Researcher: The target is a polymerase nucleotidyl transferase domain-containing protein from Rhodospirillales.

Target sequence: MLKPGQVYVGEMKERRRPARGRPNVVDVTLRVPADKVEAVKSYAGRVSRQRQSITRDEVMAALRAHADIFRRFGVKGASLFGSVVRDEARPMSDVDLMVEFLPGQPGGLFRYVELKHALEGVLGRPVDLITKNNIKPRLKARILAECLPVFGDEVCEP

Starting minibinder: DSRARRLLRKYKDALRSLPKGFDVEGFRDEFIEDFRRQMKEIGYSELTDEYIDDLEKAFNEVINR

Modeller: Every structure and binding change here is computed by a prediction model rather than measured.

Researcher: Is the binder variant Pro19→Phe + Asp23→Asn likely to gain or lose affinity?

Modeller: Likely neither; predicted affinity holds, and the starting design remains the running best. Asn23 keeps the backbone hydrogen bond to the target's Asn134 and adds another, but leaves Lys136. Phe19 still rests on the target's Asp128 and Ile130 but misses Leu129, and the binder's first helix loses some contact with Leu109 and Phe110. The gains and losses may cancel.

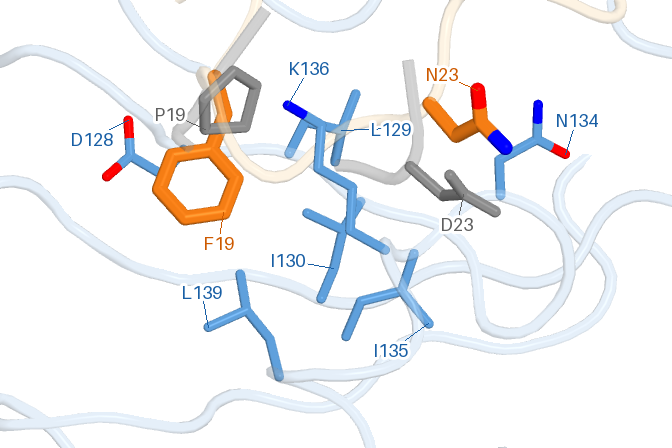
Asp23→Asn and Pro19→Phe near the target's Asp128, Ile130, Asn134 and Lys136, with old side chains gray, new ones orange and target residues blue. Throughout, dashed lines are the polar contacts of just the one model drawn; the text goes by what most predictions agree on, which may be fewer bonds.

Researcher: What's the likely effect of Phe27→Met?

Modeller: A large predicted gain, making this the running best. In the binder's second helix, Phe27 only grazes the target's Asn134, whereas Met27 settles against it. The binder's Asp34 also gains a hydrogen bond to the backbone of the target's Leu109. A flexible chain may let this helix seat better than a rigid ring does.

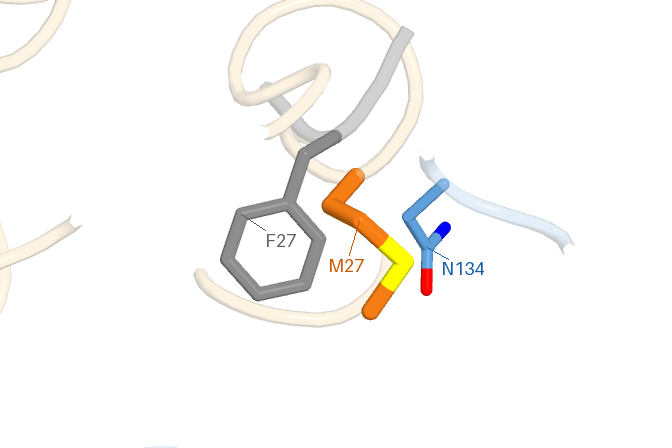
Phe27→Met beside the target's Asn134.

Researcher: Is Tyr11→Arg worse at binding than the running best?

Modeller: Yes, far worse in the prediction, with no reliable bound arrangement. Tyr11, in the binder's first helix, lies against the target's Leu109 and Phe110. Arginine replaces an aromatic face with a charged group, probably a poor partner for that hydrophobic pair.

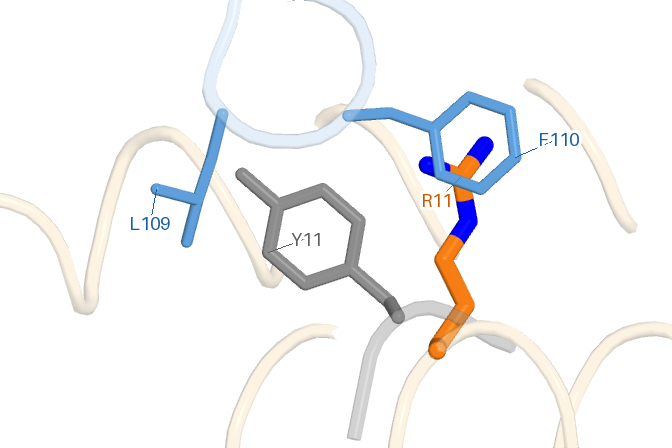
Tyr11→Arg with the target's Leu109 and Phe110.

Researcher: Does Lys10→Asp + Ala14→Ile + Met27→Asn gain or lose affinity?

Modeller: It is predicted to lose affinity. Asp10 still touches the target's Phe110, Ile14 adds Val113, and Asn27 trades packing against Asn134 for a hydrogen bond. The binder's Asp34 reaches the target's Gly108, but its Leu15 and Leu18 both come off Leu109. The bulkier Ile14 may prop the helix away, though any of the three mutations could be responsible.

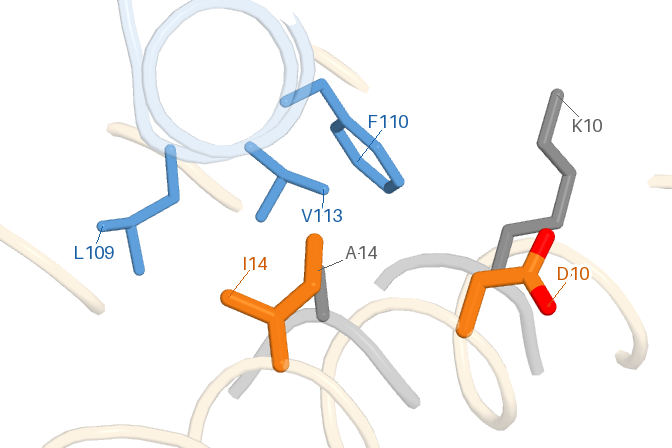
Ala14→Ile and Lys10→Asp near the target's Leu109, Phe110 and Val113.

Researcher: What should we expect from Lys10→Arg + Phe22→Met?

Modeller: A large gain in modelled binding, so this becomes the running best. Arg10 lies on the target's Phe110, as lysine did, and its flat guanidinium group may suit the ring better. In the binder's loop, Met22 keeps the target's Tyr112 and exchanges Asn134 for the hydrophobic Ile130. The binder's Asp34 gains Gly108, while Asp23 loses packing against Asn134. Neither mutation can be credited alone.

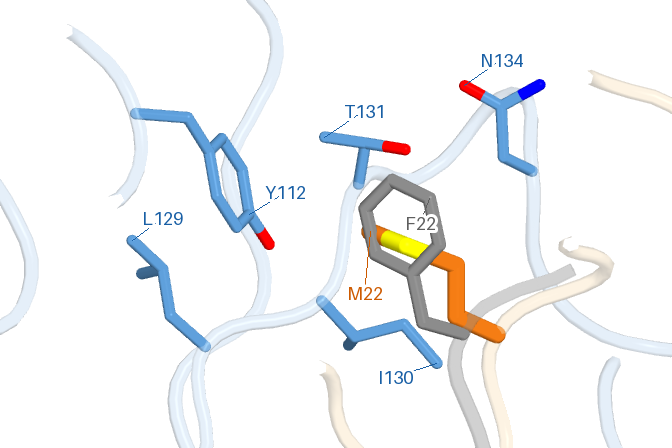
Phe22→Met among the target's Tyr112, Ile130 and Asn134.

Researcher: Does Leu7→Pro + Asp23→Trp bind less well than the running best?

Modeller: Yes, it is predicted to be worse. Pro7 gives up leucine's contact with the target's Phe110, and proline tends to disrupt helices. Trp23 covers the target's Tyr112, Ile130 and Asn134 but loses the backbone bond to Asn134. The loop's bonds to Lys136 also slip from binder residues 20 and 21 to 21 and 22. The added packing apparently doesn't compensate.

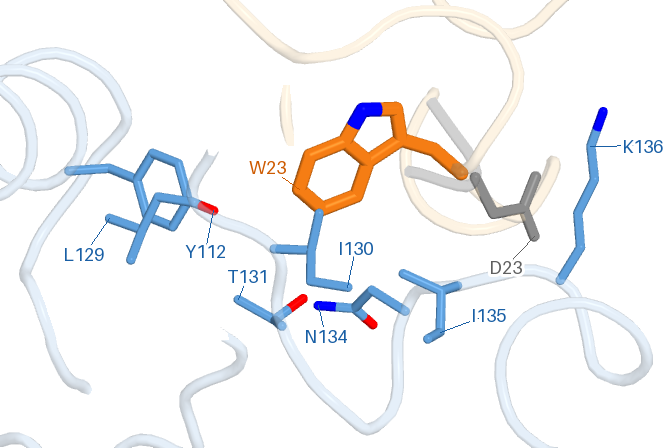
Asp23→Trp near the target's Tyr112, Ile130, Asn134 and Lys136.

Researcher: Would Lys20→Arg + Phe31→Tyr + Lys57→Arg raise or lower affinity?

Modeller: Likely neither, and the running best stays. These are conservative swaps. Arg20 still bonds to the target's Lys136 through its backbone, Tyr31 meets Leu109 as phenylalanine did, and binder position 57 has no lasting target contact either way. The binder's Asp23 regains packing against the target's Asn134, without evident benefit.

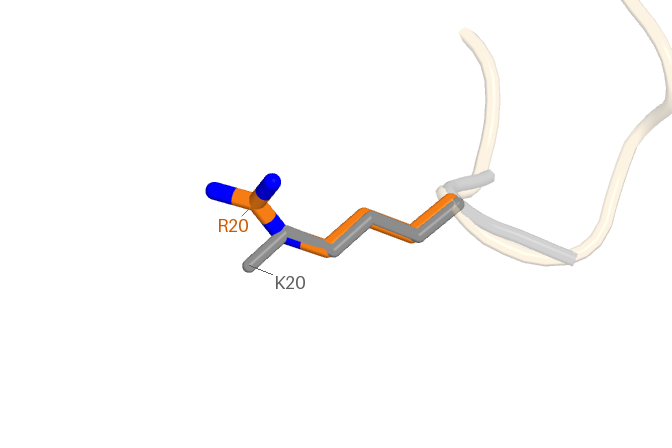
Lys20→Arg, with no target residue near enough to be drawn.

Researcher: How is Tyr11→Ile + Asp34→Tyr likely to affect binding?

Modeller: Likely a loss. Ile11 keeps the target's Phe110 but no longer reaches Leu109. Tyr34 spreads over Gly108, Leu109 and Phe110, with a hydrogen bond to the backbone of Phe110 instead of Leu109. The binder's Ala14 also loses Phe110, and its Leu18 loses Leu109. Aspartate is well suited to the exposed backbone amides at the start of a helix, so either replacement could be costly.

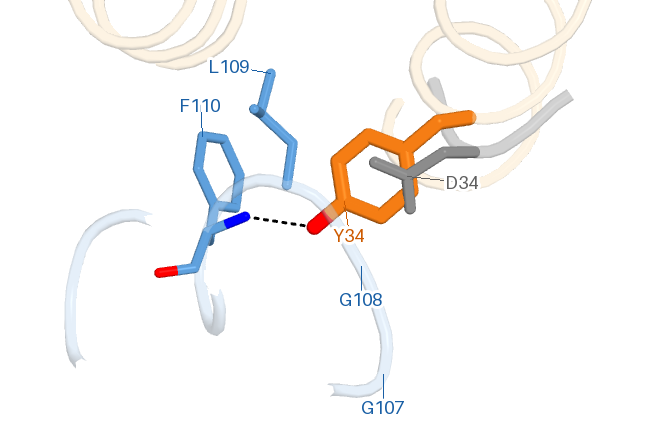
Asp34→Tyr beside the target's Gly108, Leu109 and Phe110.

Researcher: Is Ala14→Thr + Met27→Leu a weaker binder than the running best?

Modeller: Yes, weaker in the model, and the binder shifts on the target. Thr14 keeps the target's Leu109 and Phe110, but Leu27 leaves Asn134 for Phe101, Pro106, Tyr112 and Thr131. The binder's Pro19 and Met22 move onto the target's Lys116, while Leu18 loses both Leu109 and Tyr112. Both new side chains are branched and may fit the earlier arrangement poorly.

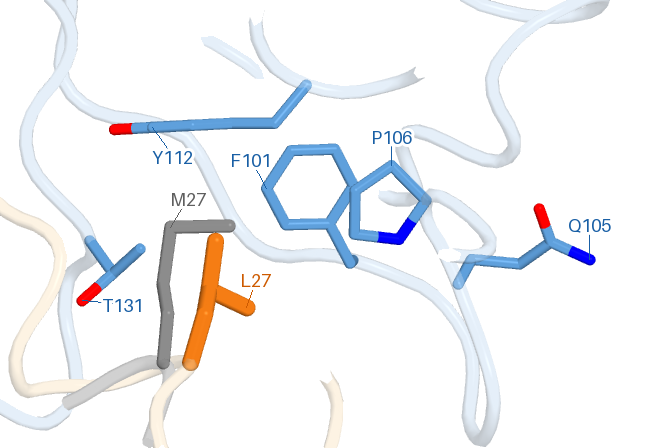
Met27→Leu near the target's Phe101, Pro106, Tyr112 and Thr131, with the old binder laid onto the new pose.

Researcher: Is Ala14→Ser + Lys20→Arg + Glu56→Leu likely to gain or lose affinity?

Modeller: Likely to gain, and all three mutations carry into the running best. Ser14 stays small and touches the target's Leu109, though no longer Phe110. Arg20 keeps its backbone bond to Lys136, and binder position 56 makes no persistent target contact before or after. These contacts don't explain the gain.

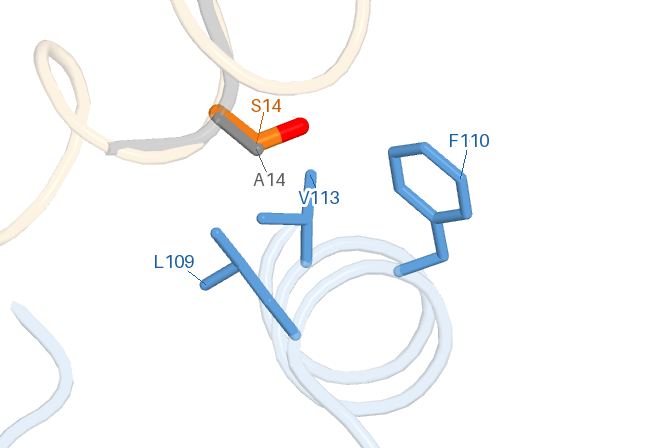
Ala14→Ser near the target's Leu109, Phe110 and Val113.

Researcher: What's the likely effect of Asp1→Ser + Gly21→Gln + Thr48→Ser?

Modeller: Likely no real change, so they aren't kept. Binder positions 1 and 48 have no stable contact with the target. Gln21 preserves glycine's backbone bond to the target's Lys136 and adds packing against Leu139 and Ile143. There seems to be room for a side chain here, but no clear reward.

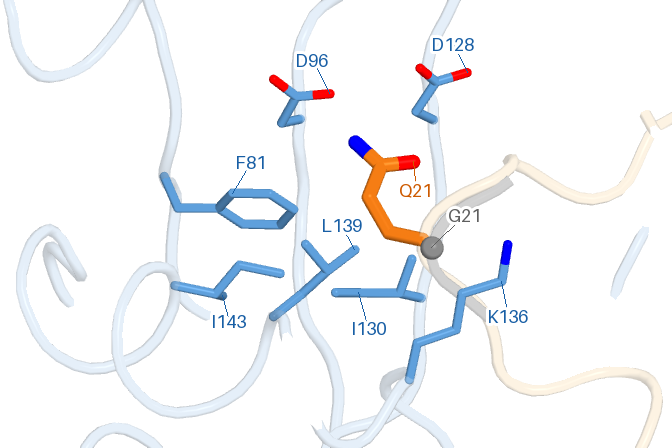
Gly21→Gln near the target's Lys136, Leu139 and Ile143.

Researcher: Is Arg10→Thr + Asp34→Ala worse at binding than the running best?

Modeller: Yes, predicted binding is far worse, and the binder can't be placed with confidence. Threonine lacks the reach Arg10 has over the target's Phe110. Alanine cannot make the side-chain hydrogen bond from Asp34 to the backbone of the target's Leu109. This may loosen both binder helices at once.

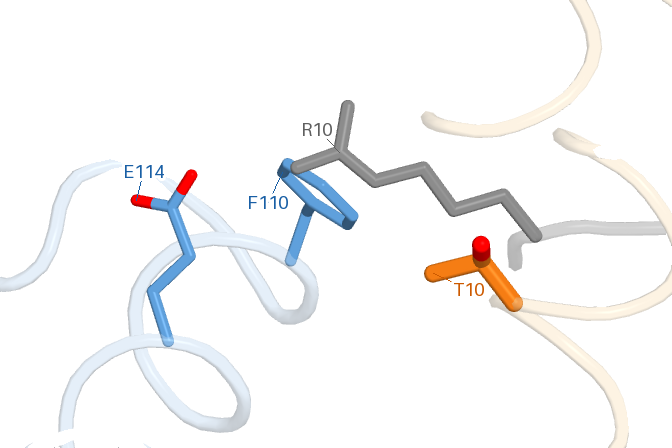
Arg10→Thr near the target's Phe110 and Glu114.

Researcher: Does Tyr11→Thr + Leu18→His + Asp23→Phe gain or lose affinity?

Modeller: It is expected to lose heavily, and no dependable complex emerges. In the running best, Tyr11 and Leu18 together cover the target's Leu109, Phe110 and Tyr112, and more polar replacements probably suit that surface poorly. Phe23 also removes an acid from beside the target's Lys136. The three effects can't be separated.

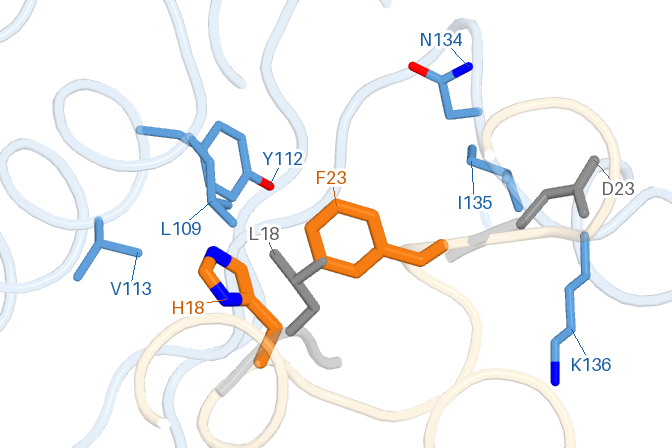
Leu18→His and Asp23→Phe near the target's Leu109, Tyr112, Asn134 and Lys136, with the variant laid onto the earlier pose.

Researcher: What does Phe31→Met do to binding?

Modeller: Likely very little, and Phe31 stays. Met31 contacts the target's Leu109 as the ring did, although the binder's Leu15 loses that contact. With tyrosine also tolerated, position 31 seems to accept various large, mostly nonpolar side chains.

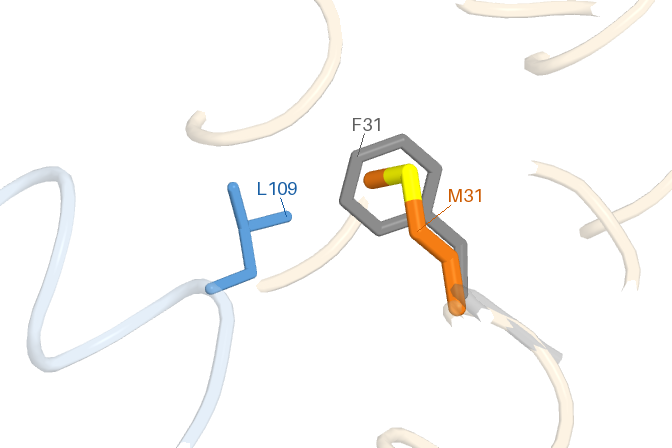
Phe31→Met beside the target's Leu109.

Researcher: Does Ser14→His + Phe31→Asp bind less well than the running best?

Modeller: Yes, far less well by prediction, with no trustworthy binding position. Both binder positions border the target's Leu109. Histidine may crowd the space serine occupies, while aspartate puts a charge where a ring met the leucine. Either could spoil the fit.

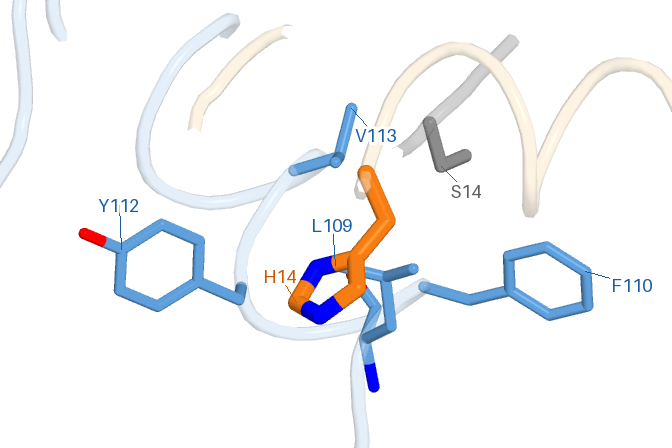
Ser14→His near the target's Leu109, Phe110, Tyr112 and Val113, with the variant laid onto the earlier pose.

Researcher: Would Ser17→Gln raise or lower affinity?

Modeller: Likely neither, so Ser17 stays. At the end of the binder's first helix, serine just brushes the target's Val113 and Lys116. The longer glutamine lies against Lys116 and hydrogen-bonds to His117. Polar contacts at the rim compete with water, which may be why they add so little.

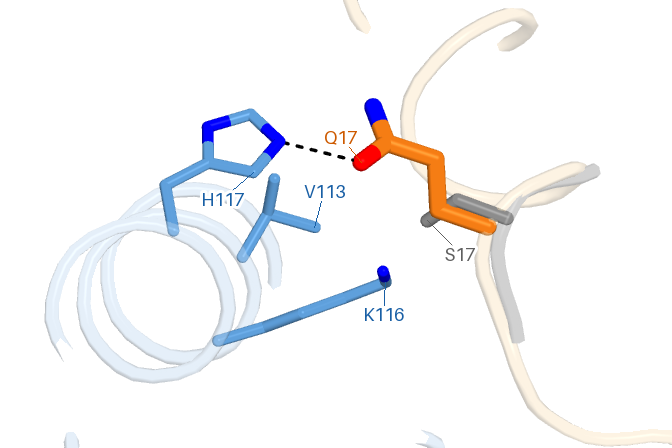
Ser17→Gln near the target's Val113, Lys116 and His117.

Researcher: How is Pro19→Val + Arg20→Asp + Gly21→Trp likely to affect binding?

Modeller: Likely a large loss, leaving the bound arrangement uncertain. In the running best, Pro19 rests on the target's strand from Asp128 to Ile130, and the next two binder residues bond to Lys136 through their backbones. Losing proline's rigidity, reversing a charge and adding a bulky ring could each disturb this loop.

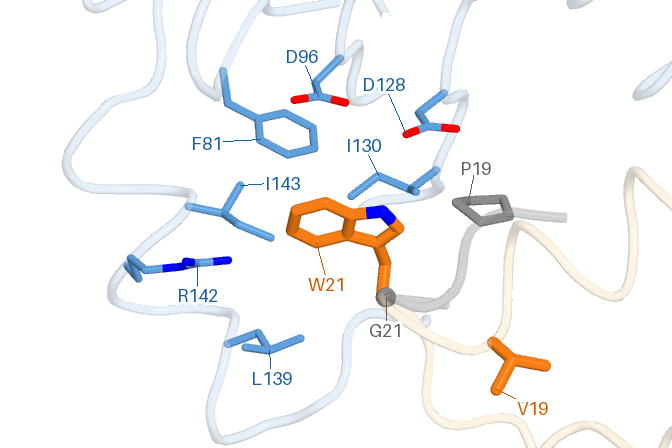
Gly21→Trp and Pro19→Val near the target's Asp128, Ile130, Leu139 and Ile143.

Researcher: Which design is best overall?

Modeller: The one carrying Lys10→Arg + Ala14→Ser + Lys20→Arg + Phe22→Met + Phe27→Met + Glu56→Leu. It is predicted to bind far better than the start, with a confidently modelled interface.

Final sequence: DSRARRLLRRYKDSLRSLPRGMDVEGMRDEFIEDFRRQMKEIGYSELTDEYIDDLLKAFNEVINR

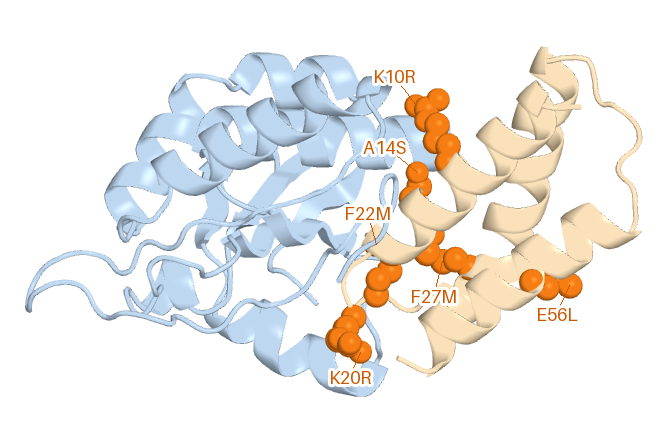
The whole final complex, with the target pale blue, the binder pale orange and side chains that differ from the start as orange spheres.

Researcher: What does this target want from a binder?

Modeller: The predictions favor close hydrophobic cover for the target's Leu109 and Phe110. The binder supplies it with Leu7, Tyr11, Leu15, Leu18 and a large, mostly nonpolar residue at 31, helped by a long Arg10 and Gln38 against Phe110. Position 14 appears best kept small, and Asp34 provides a hydrogen bond to the Leu109 backbone.

They also favor a binder loop that lays Pro19 on the target's strand, sets Met22 against Tyr112 and Ile130, and bonds through the backbones of residues 20, 21 and 23 to Lys136 and Asn134. Methionine at binder position 27, against the target's Asn134, is the one improvement traced to a single mutation.

The predictions argue against arginine at binder position 11. Less firmly, since these came in combinations, they argue against smaller residues there, bulk at 14, charge at 31, proline at 7, replacing Asp34 or Met27, and large rings at 21 or 23. Extra contacts at the rim bring no clear predicted gain.